A binder for this site on the ascorbate-specific PTS system EIIA component from Vagococcus faces a mixed surface. Greasy methionine, isoleucine and aromatic side chains lie among serines, histidines and acidic residues. Covering the greasy parts is generally favourable, but polar groups that lose their water need new partners.

The target sequence is: MLQSFLEKDLVRFESLSENTWQNAIKVSCQSLEDQGIVDSEYADELIGCVNEFGPYIVIIPGVAMPHSSQGSNHINGTAINLTIFDQEVVFDEEKKAKVFFTLAAQNPEEHMENISSLSELLMEDGLVDELQKLTNIDEYQALITNY

The starting design is a 94-residue minibinder: NKPNSLPPEERRVEIERLLGKLEAAASKRDVEKFIEAQKEIKKLAEENDLSEEDKKLVRKKAVEQFKKIGPHIKNPLDFQEAFKLLVEVLRAAR

Backbone model:
Amino acid sequence: MLQSFLEKDLVRFESLSENTWQNAIKVSCQSLEDQGIVDSEYADELIGCVNEFGPYIVIIPGVAMPHSSQGSNHINGTAINLTIFDQEVVFDEEKKAKVFFTLAAQNPEEHMENISSLSELLMEDGLVDELQKLTNIDEYQALITNY
Amino acid sequence: NKPNSLPPEERRVEIERLLGKLEAAASKRDVEKFIEAQKEIKKLAEENDLSEEDKKLVRKKAVEQFKKIGPHIKNPLDFQEAFKLLVEVLRAAR
């Protein structure tokens, strides 16, 4: 999974000019938008979902998994990307993340496959802590040789 | 490293009982009982040194049953909790 992000150009290191969770979601969608996997309205839809339900996308400490709470008309492919910010993004007192895995799936079955694959990745001991320390693609390449 | 709150022969019996609870909850689409079973499985795996065979069984069934109930969890907060517990179960049984 980690090597695939690199090969598909789906891993990015980003800074936020304004550190808000809304801007973080917009930036976290960019590699999927650039590849035509989602359209430009997908990020606004995800922001709407968080406004409605709260920050359900912060799945474990340090990790957000932006995804639609329902099916979306703004998805044209199935993929997961990885965006690592240089600052912690705060949703509320308890919900904070630096590592964003944005999901897009064209159907519920592919959605559940993406989610289950991510769960198996996130079980790796120390991986989330190591990802949060990364600052650039060269450090990412060095890290993934251990996995 | 783990305290081993159960003797080895009781660990397999308790694993099978709790996985049965997880499977039954998934089949009935009972999200509350599914989450309850996930919490119990997590605790068992955190407190006991499981065999490699039992760890693999727990991980396999945890993912399988999550994929089964997942499309039927309509509340995003319940989905978040169930996914978080899936990751925690996998970590405890790795």
């Amino acid at each position: 999974m980690l090597q695939s992000f690199l090969e598909k150009d789906l891993v990015r290191f980003e800074s936020l000019s304004e550190n808000t969770w809304q801007n973080a979601i917009k930036v976290s969608c960019q590699s999927l938008e650039d590849q035509g996997i989602v359209d430009s309205e997908y990020a606004d839809e995800l922001i709407g979902c968080v406004n409605e339900f709260g920050p359900y996308i912060v799945i474990i400490p340090g990790v957000a998994m932006p995804h639609s709470s329902q099916g979306s008309n703004h998805i044209n492919g199935t993929a997961i990307n990885l965006t690592i910010f240089d600052q912690e993004v705060v949703f509320d007192e308890e919900k904070k993340a630096k590592v964003f895995f944005t999901l897009a799936a064209q159907n519920p079955e592919e959605h559940m496959e993406n989610i289950s694959s991510l769960s198996e990745l996130l079980m790796e001991d120390g991986l989330v802590d190591e990802l949060q320390k990364l600052t650039n693609i060269d450090e990412y390449q060095a890290l993934i040789t251990n996995y | 490293n783990k305290p081993n709150s159960l003797p080895p022969e009781e660990r397999r019996v308790e694993i099978e009982r709790l996985l049965g609870k997880l499977e039954a909850a998934a089949s009935k689409r009972d999200v509350e009982k599914f989450i309850e079973a996930q919490k119990e499985i997590k605790k068992l795996a955190e407190e006991n040194d499981l065999s490699e065979e039992d760890k693999k069984l727990v991980r396999k069934k945890a993912v399988e049953q999550f994929k089964k109930i997942g499309p039927h969890i309509k509340n995003p907060l319940d989905f978040q909790e169930a996914f978080k517990l899936l990751v925690e179960v996998l970590r405890a049984a790795r």

All structures and binding changes here come from computer prediction, with nothing measured in the lab.

The binder meets the target mainly through helices 3 and 4. Each round makes two replacements in the best design so far and is judged against it.

## Round 1: Helix 1 and the chain end

Is predicted binding preserved in the K28G, R94K variant? Yes, essentially preserved, and the starting design stays. Binder position 28, in helix 1, has no lasting target contact either way. At the end of the binder, Arg94 forms a salt bridge with target Asp125, whereas Lys94 pairs with neighbouring Glu124. One charge pair seems about as useful as the other.

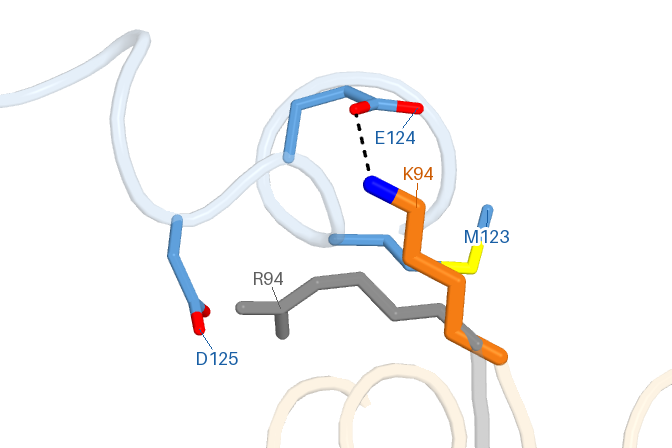
R94K near target Met123, Glu124 and Asp125, with the old side chain gray, the new one orange and target residues blue. Only one of the repeated predictions is pictured each time, with dashes for its possible hydrogen bonds; the text follows the consensus of the predictions, so the two can differ.

## Round 2: Both ends of helix 4

How do P76D and L90I affect the computed favourability of binding? It goes down sharply. Binder Pro76 rests against target Phe53 and Tyr56, while Asp76 turns to target Ser69 and Gln70. Binder Ile90 keeps target Met123 but loses Ser119. Between them, binder Gln80 loses its hydrogen bond and Phe83 loses some packing, which suggests a disturbance along the whole helix.

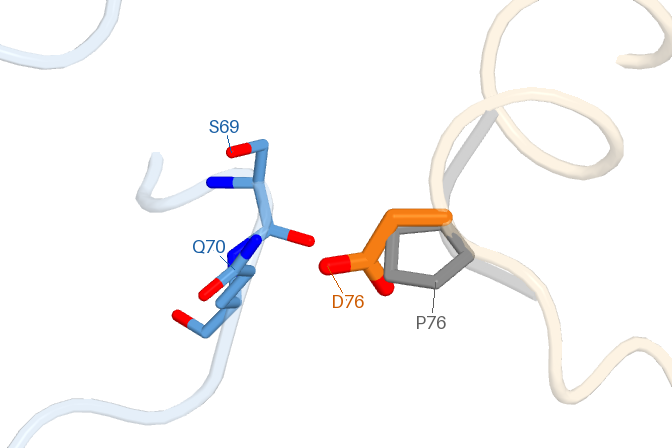
P76D near target Ser69 and Gln70, with the old binder laid onto the new pose.

## Round 3: Positions 86 and 91

What do L86Y and R91K do to predicted affinity? They lower it. Binder Tyr86 touches target Ser119, as leucine does. Binder Lys91 still lies against target Met123 but lacks arginine's hydrogen bond to the backbone of target Leu122. That missing bond or the bulk of the tyrosine could be responsible.

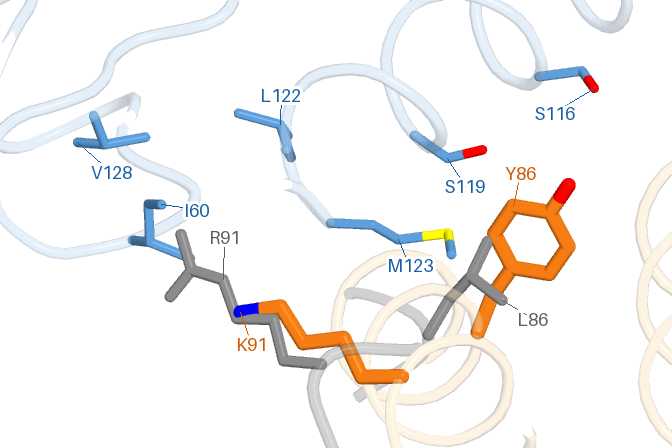
R91K and L86Y with target residues including Ser119, Leu122 and Met123.

## Round 4: Positions 63 and 94

Could V63I with R94K boost binding? Yes, a boost is predicted, and both are carried forward. In helix 3, binder Val63 only grazes the target, whereas the larger Ile63 settles against target Glu120. Binder Lys94 again trades target Asp125 for Glu124. Since that trade comes with little change in round 1, isoleucine's extra reach is the likelier cause, though it is not tested alone.

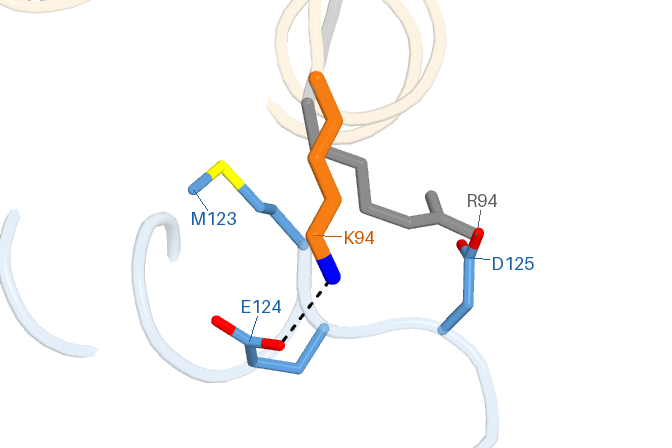
R94K beside target Met123, Glu124 and Asp125.

## Round 5: Positions 76 and 77

Is the P76D, L77F variant likely to gain or lose affinity? It is expected to lose affinity. Binder Asp76 retains target Tyr56 but gives up Phe53 and Ser69. Binder Leu77 also touches that tyrosine, while Phe77 finds no stable partner. A charged carboxylate probably suits this aromatic patch less well than proline's nonpolar ring, in keeping with round 2.

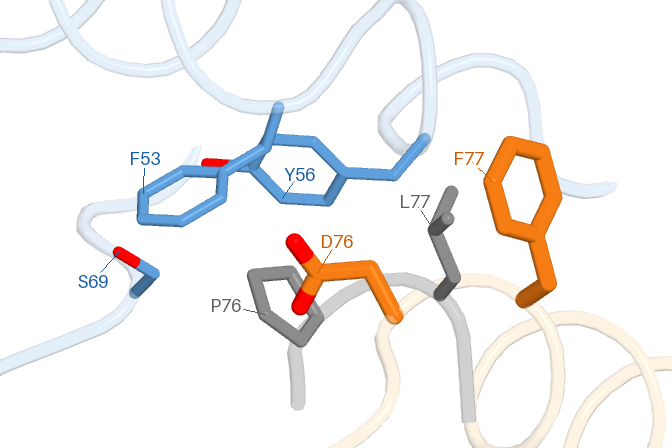
P76D and L77F with target Phe53, Tyr56 and Ser69.

## Round 6: Positions 67 and 79

Is the K67F, F79Y variant worse at binding than the best design so far? Yes, it is predicted to be far worse. Binder Lys67, in helix 3, forms a salt bridge with target Glu113 that phenylalanine cannot make. In helix 4, binder Tyr79 gains a hydrogen bond to target His111 but loses Phe79's contact with target Ile115. The new bond apparently cannot cover these losses.

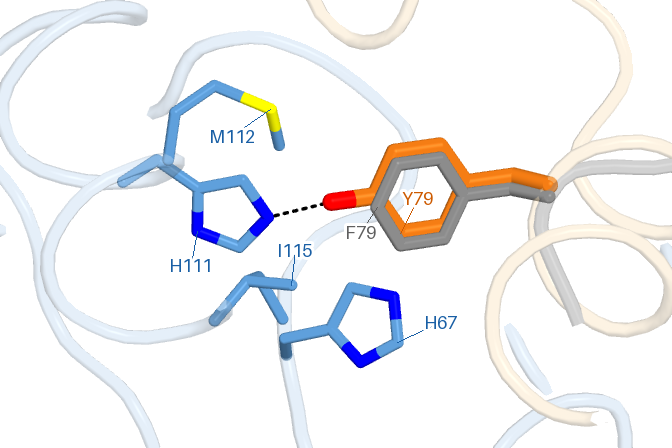
F79Y among target His67, His111, Met112 and Ile115.

## Round 7: Positions 79 and 80

Does predicted binding hold up with F79Y and Q80F? No, it is reduced. Binder Tyr79 again exchanges target Ile115 for His111. Binder Phe80 spreads across target Tyr56, Ile57, Ile59, Met65 and His67, but cannot make glutamine's hydrogen bond to the backbone of target Val58. Touching more of the target does not guarantee an improvement.

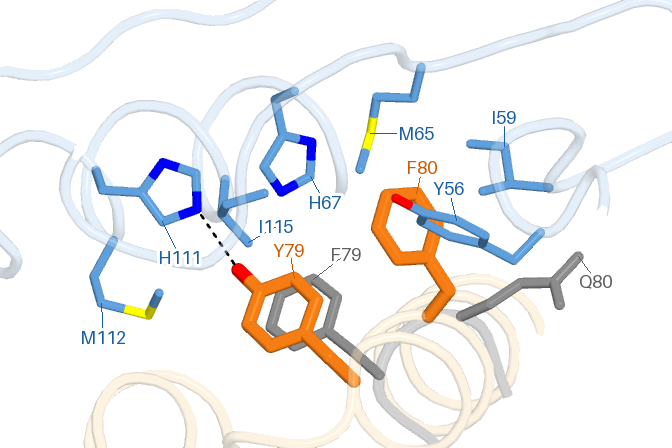
Q80F and F79Y with target residues including Tyr56, Ile59, His67, His111 and Ile115.

## Round 8: Positions 79 and 90

How does the computed favourability of binding respond to F79W and L90F? It falls steeply. Binder Trp79 keeps target Ile115 and shifts from Met112 to Met65 and His67. Binder Phe90 keeps target Met123 and moves from Ser119 to Glu120, which binder Ile63 no longer reaches. The larger rings may alter how both helices sit.

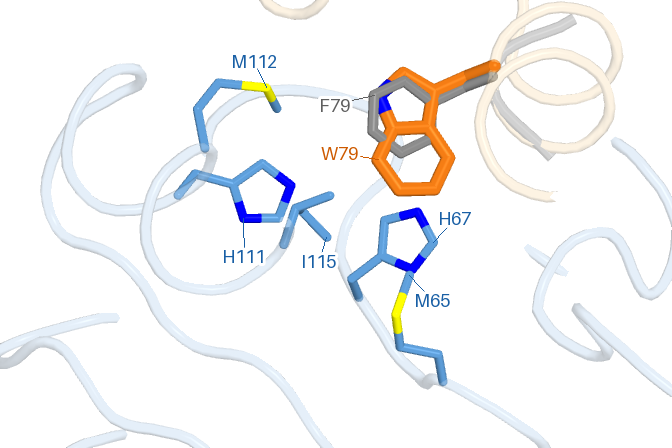
F79W among target Met65, His67, His111, Met112 and Ile115.

## Round 9: Positions 66 and 80

What do F66M and Q80S do to modelled affinity? They raise it, and both are kept. In helix 3, binder Met66 holds on to target Met112 while releasing Ile115. Binder Ser80 hydrogen bonds to the target backbone at Tyr56 instead of Val58, and binder Leu77 now reaches target Phe53. A short polar side chain may let helix 4 settle closer, although either replacement could supply the gain.

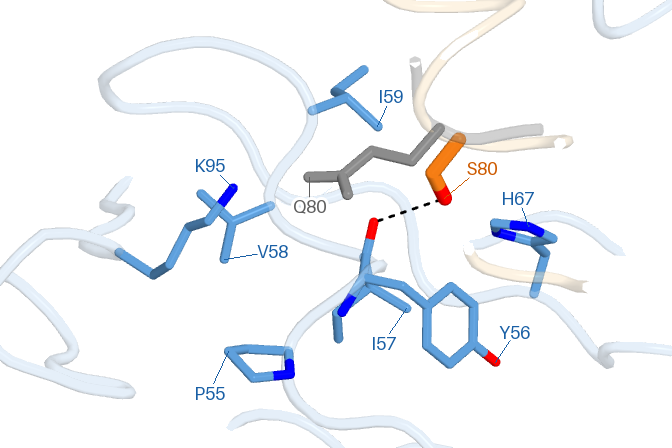
Q80S with target residues including Tyr56, Val58, Ile59 and His67.

## Round 10: Positions 84 and 86

Could K84M and L86R, both in helix 4, strengthen binding? No, they are predicted to weaken it greatly. Binder Met84 adds target Ile60 to the existing Ile59 contact. Where binder Leu86 simply leans on target Ser119, Arg86 hydrogen bonds to that serine and to the backbone of target Ile115. However, binder Arg59, Ile63 and Lys67 all lose contacts, so accommodating the long, charged arginine may unsettle helix 3.

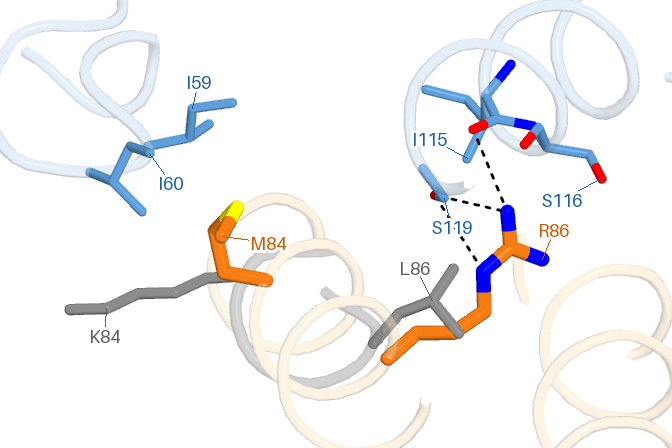
L86R and K84M with target Ile59, Ile60, Ile115, Ser116 and Ser119.

## Round 11: Positions 54 and 77

Should the D54E, L77V variant gain or lose affinity? It is expected to gain, and it becomes the best design so far. Binder position 54, in helix 3, makes no persistent target contact before or after. Binder Val77 touches both target Phe53 and Tyr56, where leucine reaches only Phe53. New hydrogen bonds also join the backbone of binder Pro71 to target Gln70, and that of binder Pro76 to target His67. The compact valine plausibly allows a closer fit, though an indirect effect of D54E remains possible.

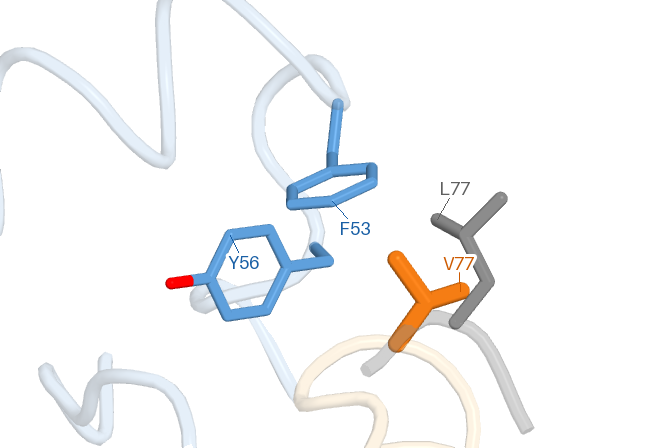
L77V beside target Phe53 and Tyr56.

## Round 12: Positions 70 and 91

Does the G70N, R91I variant bind less well than the best design so far? Yes, its predicted binding is worse. Binder position 70, in helix 3, bonds to target Gln70 through its backbone with either residue. Binder Ile91 keeps target Met123 but cannot hydrogen bond to the backbone of target Leu122, and binder Lys94 loses its salt bridge. Together with round 3, this hints that the arginine secures this end of helix 4.

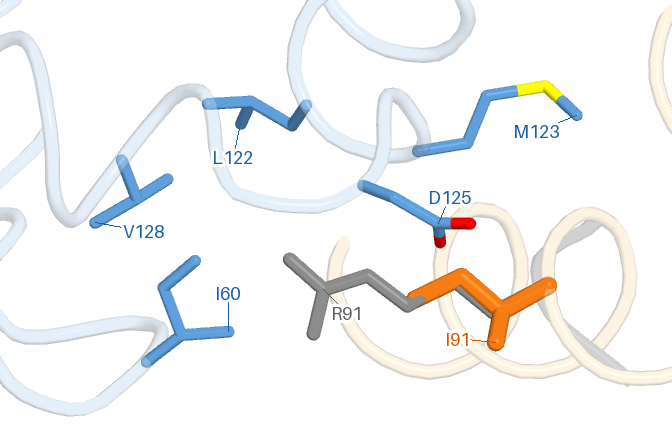
R91I with target Ile60, Leu122, Met123, Asp125 and Val128.

## Round 13: Positions 8 and 65

Is modelled binding preserved with P8S and Q65N? Yes, it is about the same, and neither is adopted. These binder positions, in helices 1 and 3, make no sustained contact with the target before or after, which fits the level result.

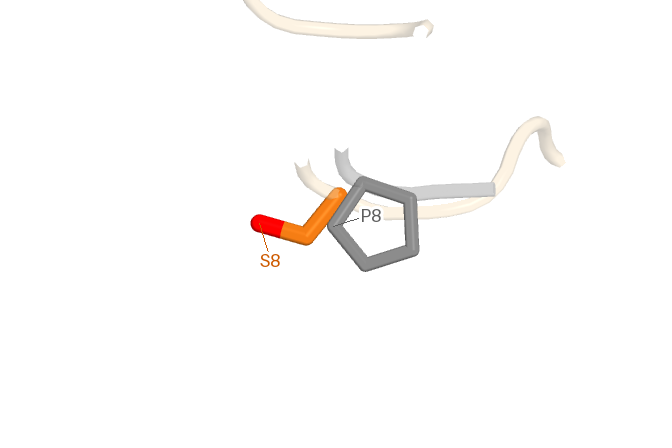
P8S, with no target residue close enough to be drawn.

## Round 14: Positions 79 and 83

How is the computed favourability of binding affected by F79D and F83V? It goes down. Binder Phe79 lies against target Met65, His67 and Ile115, while Asp79 instead hydrogen bonds to target His67 and His111. Midway along helix 4, binder Phe83 spans target Ile59, Met65, Ile115, Leu118, Ser119 and Leu122, of which valine reaches only Met65 and Ile115. Lost hydrophobic burial is the probable cost.

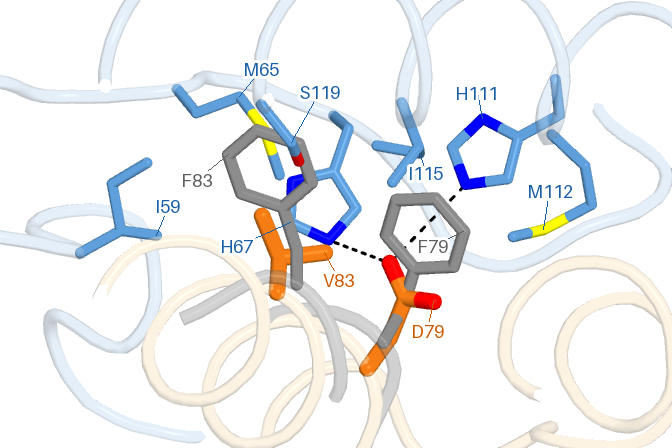
F83V and F79D with target residues including Ile59, Met65, His67, His111 and Ile115.

## Round 15: Positions 80 and 94

What happens to predicted affinity with S80Q and K94F? It drops a long way. Binder Gln80 regains the bond to the target's Val58 backbone but forfeits serine's bonds to target Tyr56 and His67. The backbone bonds gained in round 11 vanish too, supporting the idea that small residues allow a closer fit here. Binder Phe94 also trades the salt bridge with target Glu124 for contact with Met123, so both replacements may contribute.

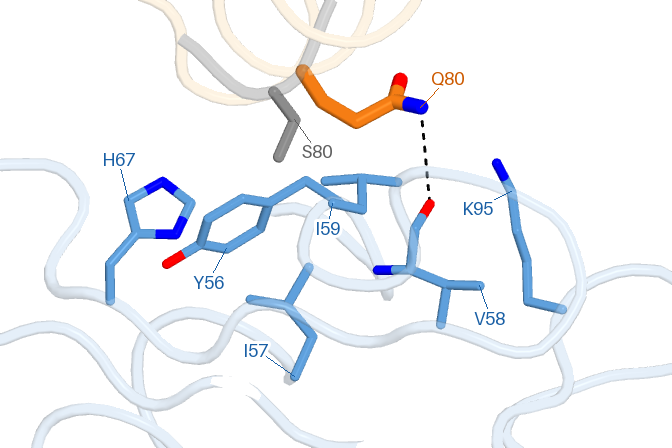
S80Q with target residues including Tyr56, Val58, Ile59 and His67.

## Round 16: Positions 76 and 94

Could P76W and K94W boost binding? No, a large reduction is predicted. Binder Trp76 keeps all of proline's partners and adds target Cys49, but the bonds from binder Pro71 to target Gln70 and from binder Ser80 to target His67 disappear, perhaps through crowding. Binder Trp94 rests on target Met123 and cannot form the salt bridge to Glu124.

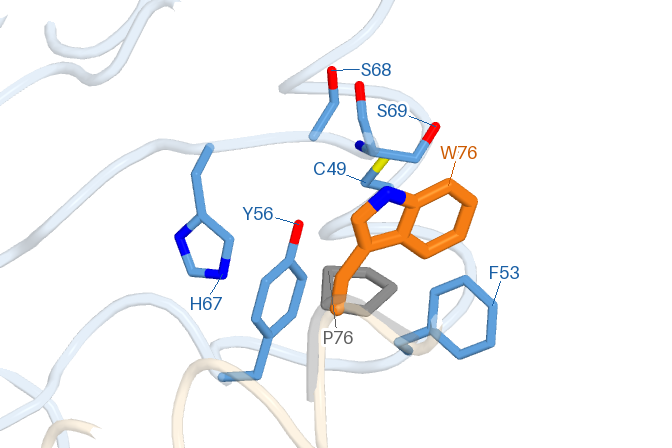
P76W among target Cys49, Phe53, Tyr56, His67, Ser68 and Ser69.

## Round 17: Positions 66 and 94

Is the M66I, K94R variant worse at binding than the best design so far? No, the two are predicted to be comparable, and the replacements are not kept. Binder Ile66 touches target Met112 as methionine does. Binder Arg94 moves the salt bridge from target Glu124 to Asp125 and bonds to the backbone of target Met123. Both positions appear to tolerate similar chemistry.

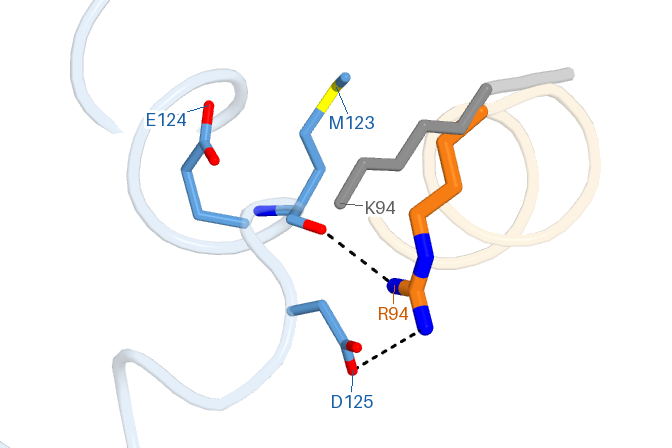
K94R beside target Met123, Glu124 and Asp125.

## What the target wants

The best design overall comes from round 11 and carries D54E, V63I, F66M, L77V, Q80S and R94K. It is predicted to bind far better than the start, with a confidently modelled interface.

Its sequence is: NKPNSLPPEERRVEIERLLGKLEAAASKRDVEKFIEAQKEIKKLAEENDLSEEEKKLVRKKAIEQMKKIGPHIKNPVDFSEAFKLLVEVLRAAK

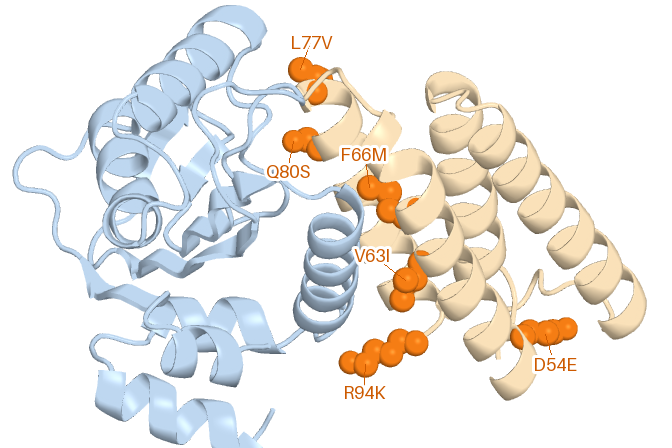
The final complex, with the target pale blue, the binder pale orange and side chains that differ from the start as orange spheres.

The predictions favour a hydrophobic centre on helix 4, with binder Phe79 and Phe83 covering the area around target Met65 and Ile115. Binder Leu86, Val87 and Leu90 extend this face over target Ser119, Leu122 and Met123. Near target Phe53, Tyr56 and His67, compact residues fare best: binder Pro76, Val77 and a hydrogen-bonding Ser80. Nearby, the binder backbone at positions 70, 71 and 73 bonds to target Gln70.

Around this centre, the predictions favour medium-sized nonpolar side chains at binder positions 63 and 66, binder Lys67 opposite target Glu113, and binder Arg91 for the backbone of target Leu122. Either lysine or arginine serves at binder position 94, facing target Glu124 or Asp125.

Because the replacements come in pairs, individual blame is uncertain. Still, the predictions argue against aspartate at binder positions 76 and 79, bulkier side chains along the contact face of helix 4, a smaller residue at 83, and aromatic rings in place of the salt-bridging lysines.